The target is 5-formyltetrahydrofolate cyclo-ligase.

Target sequence: MENDKITDVSIYIAGLQATYRPAPDARHTTHWFSTDEVYTAIKNLDPSASITKEQVFLAMIDAGFKFQNRPGASGCDFRWMLQERNQ

Starting nanobody, numbered sequentially: QVQLQESGGGLVQAGGSLRLSCTTSGFIDDRYVISWFRQAPGEEREFVGAILVLNGSTDYADSVKGRFTISRDNAKNTFYLQMNSLKTEDTAVYYCARRSTYSGSSGNVVWGQGTQVTVSS

Backbone model:
């Protein structure tokens, strides 16, 4: 069993941070990503990544991203608040 | 399967307060959001507010901000909706719901049965 390899989801979240910083609030948010969308983005970058959505969720929290309901939603629609870095 | 049961509804005069409870049949861990919705007769179900179990962060519809507060009793598997400064427009059946944060916004939702709140002038 290849269970001695520890997948560090923080490496992938750091990669995300090259393009996006944690937005402080909805007004500064340029992109609203679900946990599924972040997970999919990682798998697109590295299809062999051994990750779970739980690991992605917790790593996003640890990296300082905020998870908040989108303003004006008629239902519950929680997303990560990302702010695109102006390069 | 976790079941949700609302309680605490009733008749209250405008300007009054009421606290609703959402009791869960099992533990709700930090992967979930607990939310409150309401539905008046002939209207679509309307979002009221939500609490992120992970860290207790809350969010509210503009129509209730400053008047309604969501909280949790961790020891009791119970979530509360404190409703202050009630208006006749707040009259509705109130529902609590549980939704996973991991599977996106369209994932399976567990609904309670609802509790009636009636605000009279």
């Amino acid at each position: 069993m290849e269970n001695d390899k520890i997948t560090d989801v923080s490496i992938y979240i750091a990669g995300l941070q090259a393009t996006y910083r944690p937005a402080p609030d909805a007004r500064h948010t340029t992109h609203w990503f679900s946990t599924d969308e972040v997970y999919t983005a990682i798998k697109n970058l590295d299809p062999s990544a051994s990750i779970t959505k739980e690991q992605v969720f917790l790593a996003m929290i640890d990296a300082g991203f905020k998870f908040q309901n989108r303003p004006g939603a008629s239902g519950c629609d929680f997303r990560w608040m990302l702010q695109e870095r102006n390069q | 399967q976790v079941q949700l049961q609302e309680s605490g509804g009733g008749l209250v005069q405008a300007g009054g307060s009421l606290r609703l409870s959402c009791t869960t049949s099992g533990f709700i861990d930090d992967r979930y959001v607990i939310s409150w919705f309401r539905q008046a007769p002939g209207e679509e179900r309307e979002f009221v507010g939500a609490i992120l179990v992970l860290n207790g962060s809350t969010d509210y519809a503009d129509s209730v901000k400053g008047r309604f507060t969501i909280s949790r009793d961790n020891a009791k598997n119970t979530f509360y909706l404190q409703m202050n400064s009630l208006k006749t427009e707040d009259t509705a059946v109130y529902y609590c719901a549980r939704r996973s944060t991991y599977s996106g916004s369209s994932g399976n939702v567990v609904w309670g049965q609802g509790t009636q709140v009636t605000v009279s002038s």

All structures and binding outcomes here are computed predictions, not measurements.

The first variant, L54N in the binder's CDR2, ranks worse than the starting design, which remains the current lead. Leucine lies against the target's helical residues F57 and I61, a hydrophobic surface that probably suits a polar amide poorly. The model cannot place the variant reliably, so its contacts are unknown.

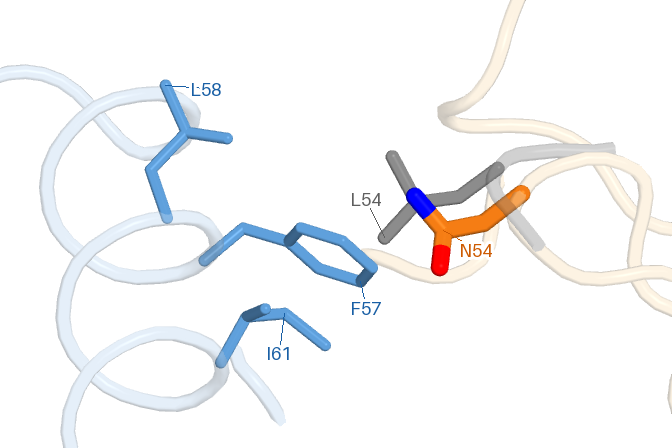
L54N near target F57, L58 and I61, with the old side chain gray, the new one orange and target residues blue. Each close-up shows one of several predicted models, with close polar atoms joined by dashes; the description keeps to bonds found in a majority of the models.

Y102R with S103T, both in CDR3, decreases predicted affinity. In the lead, Y102 rests on target K53 and E54, while S103 grazes target D36. No dependable pose emerges, and the two effects cannot be separated here.

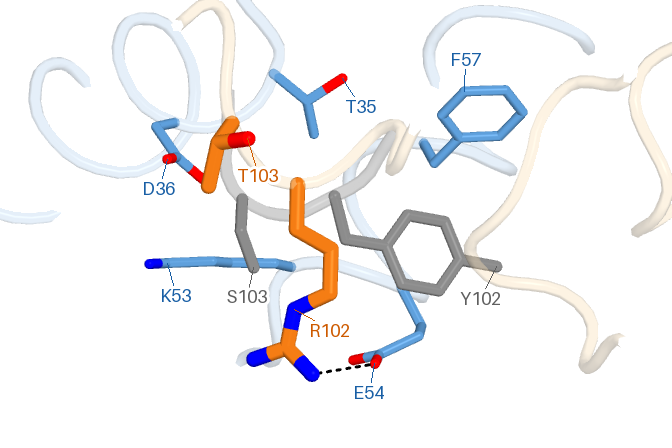
Y102R and S103T near target T35, D36, K53 and E54.

A50R in CDR2 makes the nanobody less likely to bind, by the model. Alanine sits against target F78, where a long, charged side chain may not fit, though the variant's placement is too uncertain to confirm this.

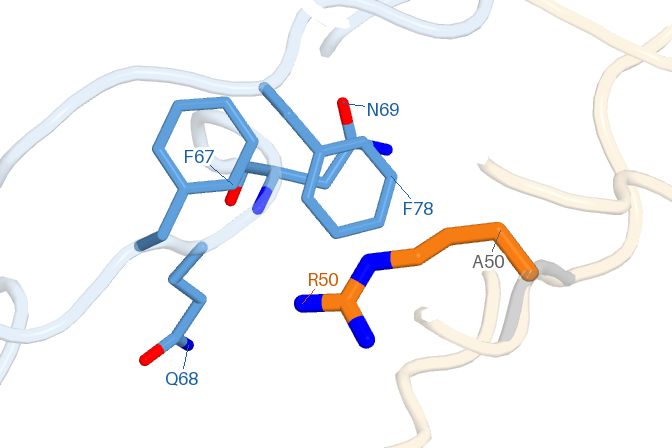
A50R, laid onto the earlier pose, near target F67, Q68, N69 and F78.

Y102R alone ranks worse and yields no trustworthy pose. Replacing the ring that leans on target K53 and E54 is therefore enough to set back the starting design, without S103T.

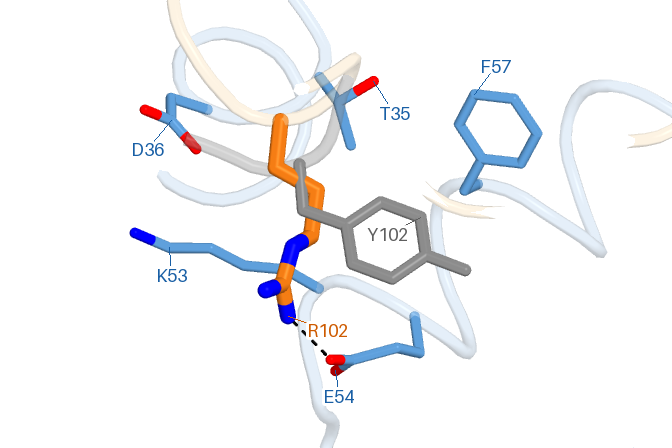
Y102R near target T35, D36, K53 and E54.

The CDR3 pair Y102M and S105I is predicted to be deleterious. It replaces both that tyrosine and the serine touching target D77. With the binding geometry unresolved, neither mutation can be singled out.

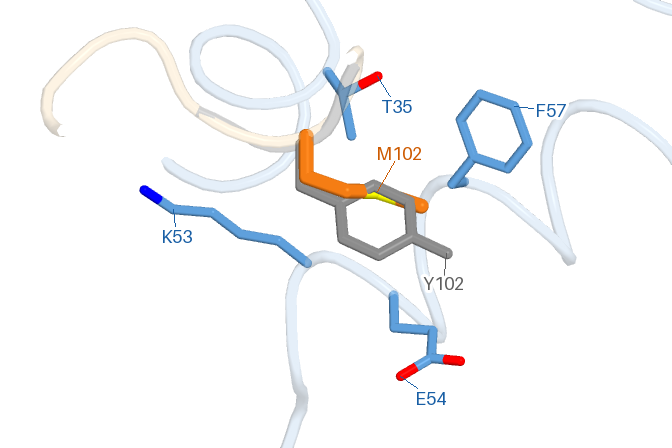
Y102M near target T35, K53, E54 and F57.

R31F in CDR1 greatly increases predicted affinity, and this variant becomes the current lead. Arginine has no stable partner, whereas phenylalanine covers E54, F57 and L58 on a target helix, probably burying nonpolar surface. Binder Y102 also gains a backbone hydrogen bond to target T35 while losing its packing against E54, and the backbone of binder S105 bonds to target D77.

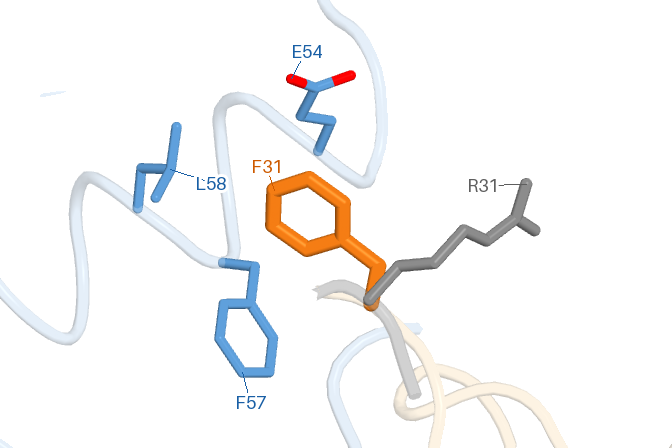
R31F near target E54, F57 and L58.

With F31M, the nanobody is expected to be a much weaker binder. Methionine still reaches target E54 and F57 but misses L58. Among other shifts, binder L54 loses target I61, and binder F47 leaves target G75 and C76. A flexible chain apparently cannot cover this helix as the broad, rigid ring does, and F31 stays.

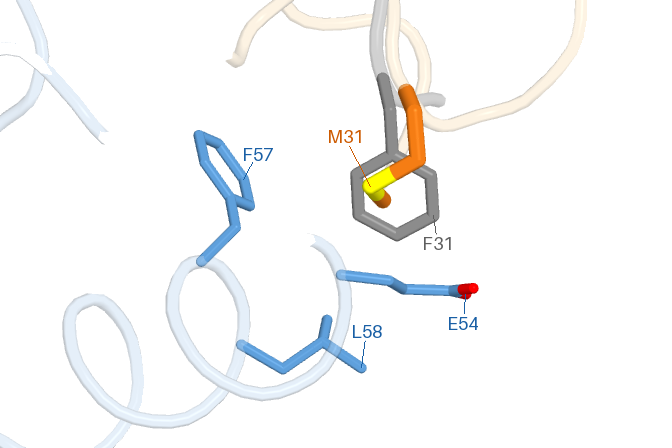
F31M near target E54, F57 and L58.

R99S in CDR3 ranks better and joins R31F in the current lead. Serine still touches target C76 but gives up arginine's hydrogen bond to that residue's backbone. Binder F37 gains target S74 and G75, and binder V33 gains target F67, although binder F47 and L54 lose contacts. The smaller residue may let the target loop settle differently against the framework.

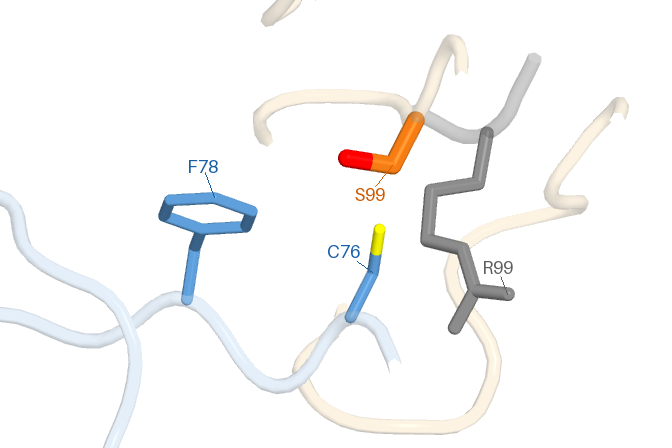
R99S near target C76 and F78.

Predicted affinity decreases with S99I. Isoleucine keeps target C76 and adds F78, but target S74 loses its contact with binder F37 and its hydrogen bond from binder R45. The bond between binder S103 and target D36 also goes. As with arginine, bulk at this position may keep the target loop from seating well.

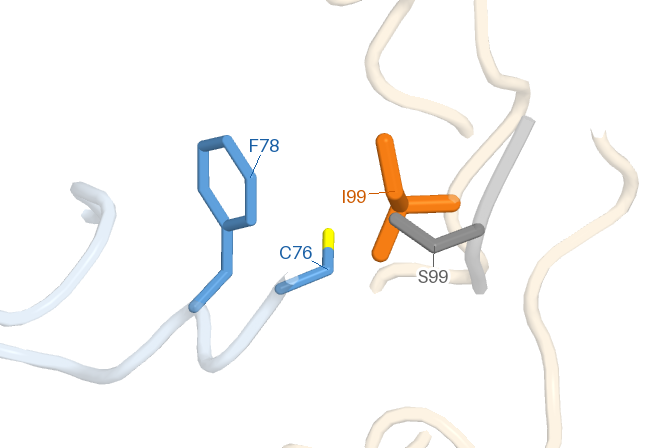
S99I near target C76 and F78.

S105I alone is predicted to be neutral and is not carried forward. Serine contacts target D77 and bonds to it through the backbone, while isoleucine only brushes C76 and D77. Hydrogen bonds from binder Y102 to target T35 and binder S103 to target D36 also vanish, suggesting that this lead depends little on them.

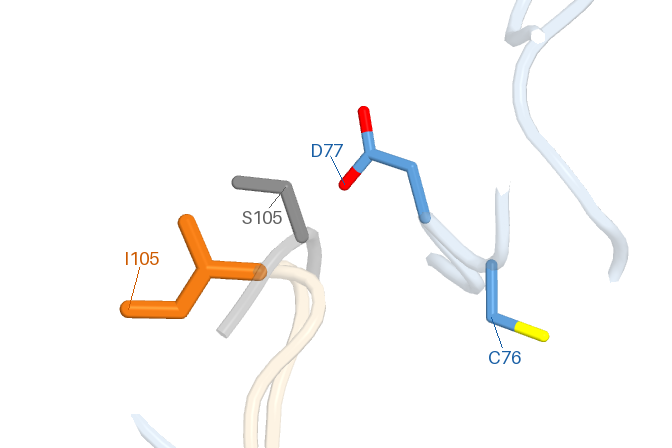
S105I near target C76 and D77.

Combining S103T with S105I ranks worse. Threonine trades serine's hydrogen bond to target D36 for glancing contacts with S34, D36 and F78, and isoleucine only skims target C76, D77 and R79. Since S105I alone is neutral, the cost seems to come from S103T or from the combination.

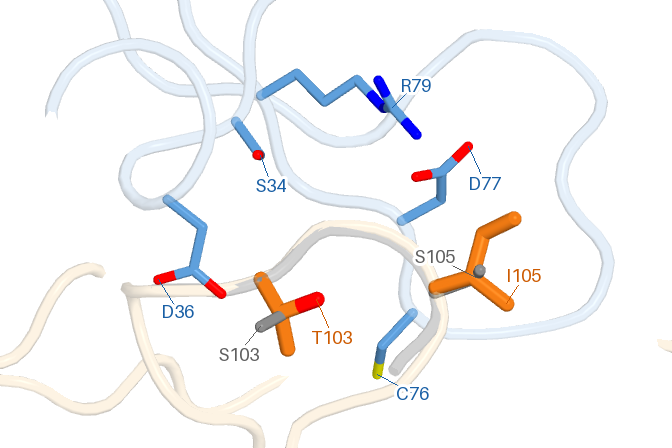
S103T and S105I near target S34, D36, C76, D77 and R79.

S103K leaves predicted affinity about the same, and the lead stands. Lysine makes only faint contact with target D36, forming no salt bridge despite the opposite charge. Serine's hydrogen bond is lost here too, so its loss alone does not explain the previous result.

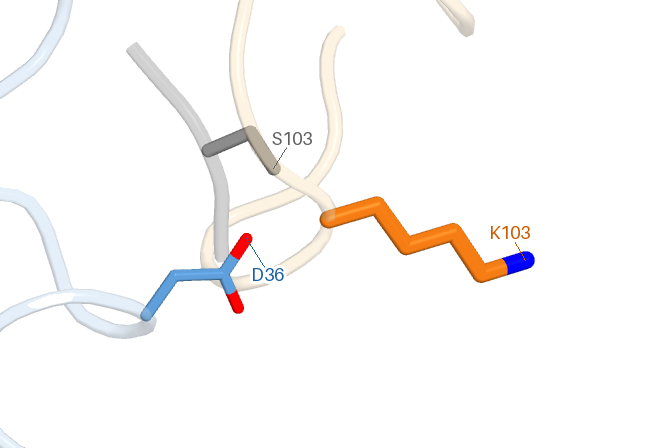
S103K near target D36, with the old binder laid onto the new pose.

S35M in CDR1 is predicted to be strongly deleterious. Serine scarcely reaches target C76 and F78, while methionine presses against both. Binder S106 gains a backbone bond to C76, but binder F37 loses target S74 and C76, and binder R45 loses its bond to S74. The added bulk probably pushes the target loop off the framework.

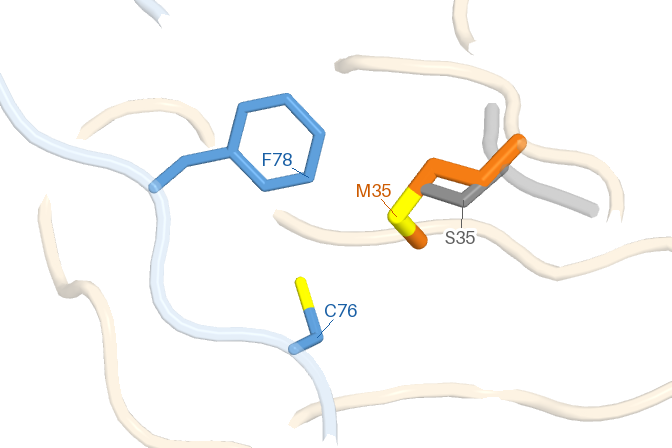
S35M near target C76 and F78.

D59Y in CDR2 ranks level with the lead and is not kept. Tyrosine retains aspartate's contact with target Q68, adds N69 and hydrogen-bonds to the N69 backbone. These additions along the strand bring no evident advantage.

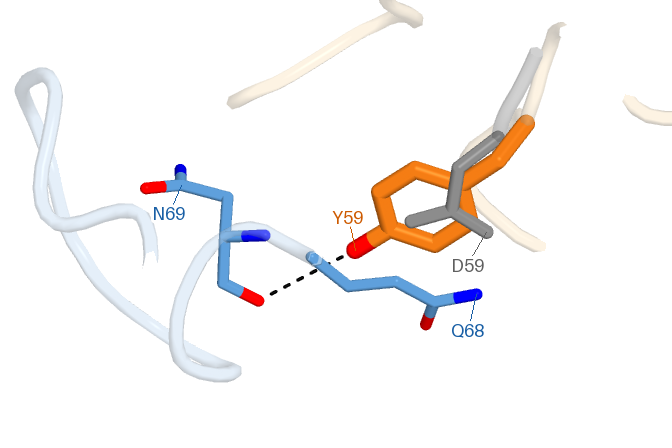
D59Y near target Q68 and N69.

L52I, also in CDR2, is predicted to be neutral, so leucine stays. Isoleucine keeps the contact with target F57 and adds F67. The two similarly sized hydrophobic residues seem to suit this aromatic patch about equally.

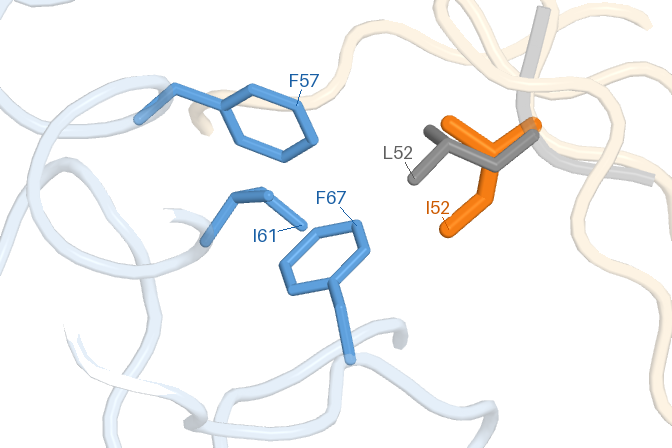
L52I near target F57, I61 and F67.

N55R in CDR2 together with S103T is expected to give a weaker binder. Arginine firms up asparagine's marginal contact with target I61 and forms a salt bridge with D62, while threonine again loses the bond to target D36. Every variant containing S103T has ranked worse, which casts suspicion on it, but neither mutation is isolated here.

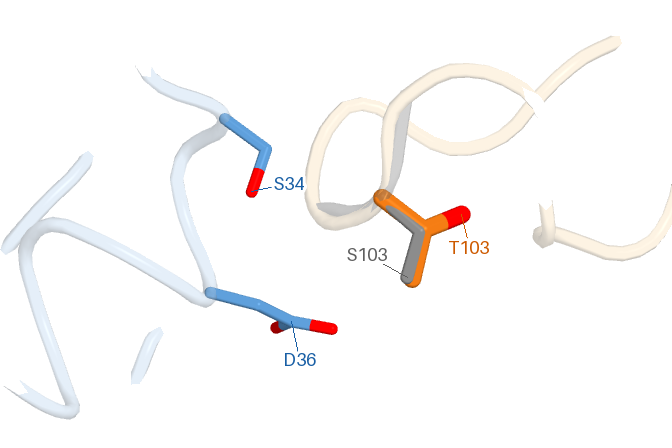
S103T near target S34 and D36.

Y102A with S105I is about as likely to bind as the lead, by the model, and is not adopted. Alanine keeps only target K53, shedding tyrosine's interactions with T35, D36 and E54, and isoleucine has no steady partner. The contacts do not explain this tolerance, though F31 and S99 may make the lead less reliant on tyrosine than the starting design is.

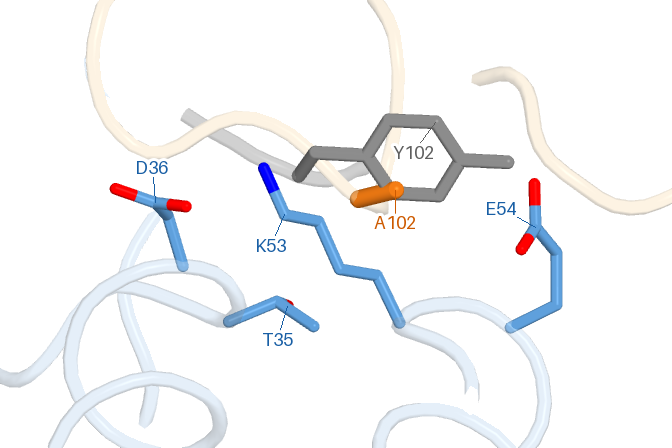
Y102A near target T35, D36, K53 and E54.

T101V with Y102R in CDR3 increases predicted affinity, and both enter the current lead. Valine keeps threonine's backbone bond to target T35 and its contacts with F57 and F67, rings that plausibly prefer a methyl to a hydroxyl. Arginine turns tyrosine's hydrogen bond with target E54 into a salt bridge, keeping the backbone bond to D36 but not to T35. Y102R alone ranks worse in the starting design, so the gain could reflect valine, the changed background or the pairing.

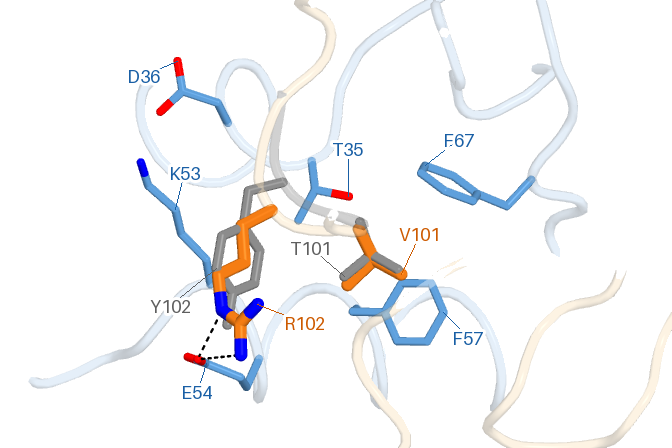
T101V and Y102R near target T35, D36, E54, F57 and F67.

F31P in CDR1 with G104K in CDR3 ranks far worse. Proline touches target E54 and F57 but, like methionine, misses L58. Lysine lies against target D36, where glycine only skirts S34 and C76 to F78. Losing the ring is a likely cause, although either mutation could also distort its loop.

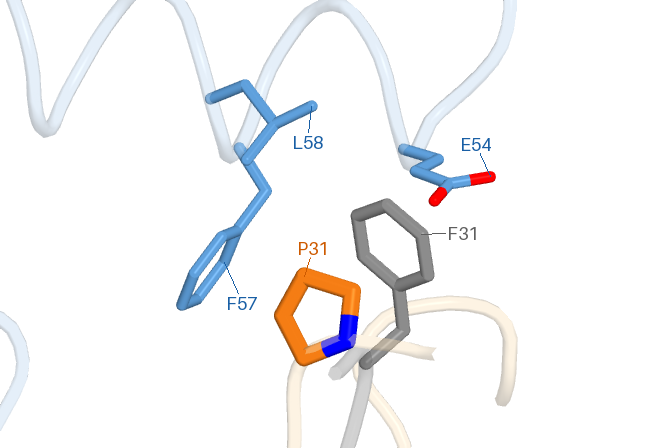
F31P near target E54, F57 and L58.

The best design overall carries R31F, R99S, T101V and Y102R. It ranks far better than the start, and its interface is modelled with confidence.

Final sequence: QVQLQESGGGLVQAGGSLRLSCTTSGFIDDFYVISWFRQAPGEEREFVGAILVLNGSTDYADSVKGRFTISRDNAKNTFYLQMNSLKTEDTAVYYCARSSVRSGSSGNVVWGQGTQVTVSS

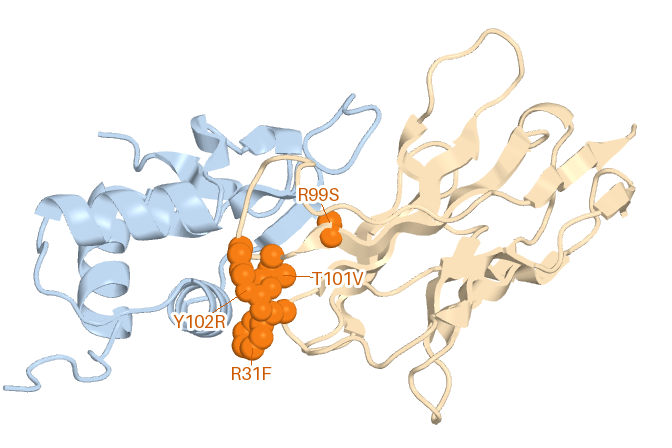
The final complex, with the target pale blue, the binder pale orange and side chains that differ from the start as orange spheres.

The predictions favor hydrophobic cover for target F57, L58, I61 and F67. Phenylalanine at binder position 31 brings the largest gain, supported by leucine at 54, leucine or isoleucine at 52, and valine at 33. With F31 and S99 present, they also favor pairing V101 with R102, which bond through their backbones to target T35 and D36 and place a positive charge beside target E54.

Around target S74 to F78, the predictions favor small binder residues at 35, 50 and 99, apparently leaving the loop room to meet framework F37, R45 and W111 and CDR3 V109. They argue against bulk at those small positions, asparagine at 54, loss of the ring at 31 and, less certainly, threonine at 103. Binder positions 59 and 105 tolerate the substitutions tried singly, and added contacts alone do not ensure higher predicted affinity.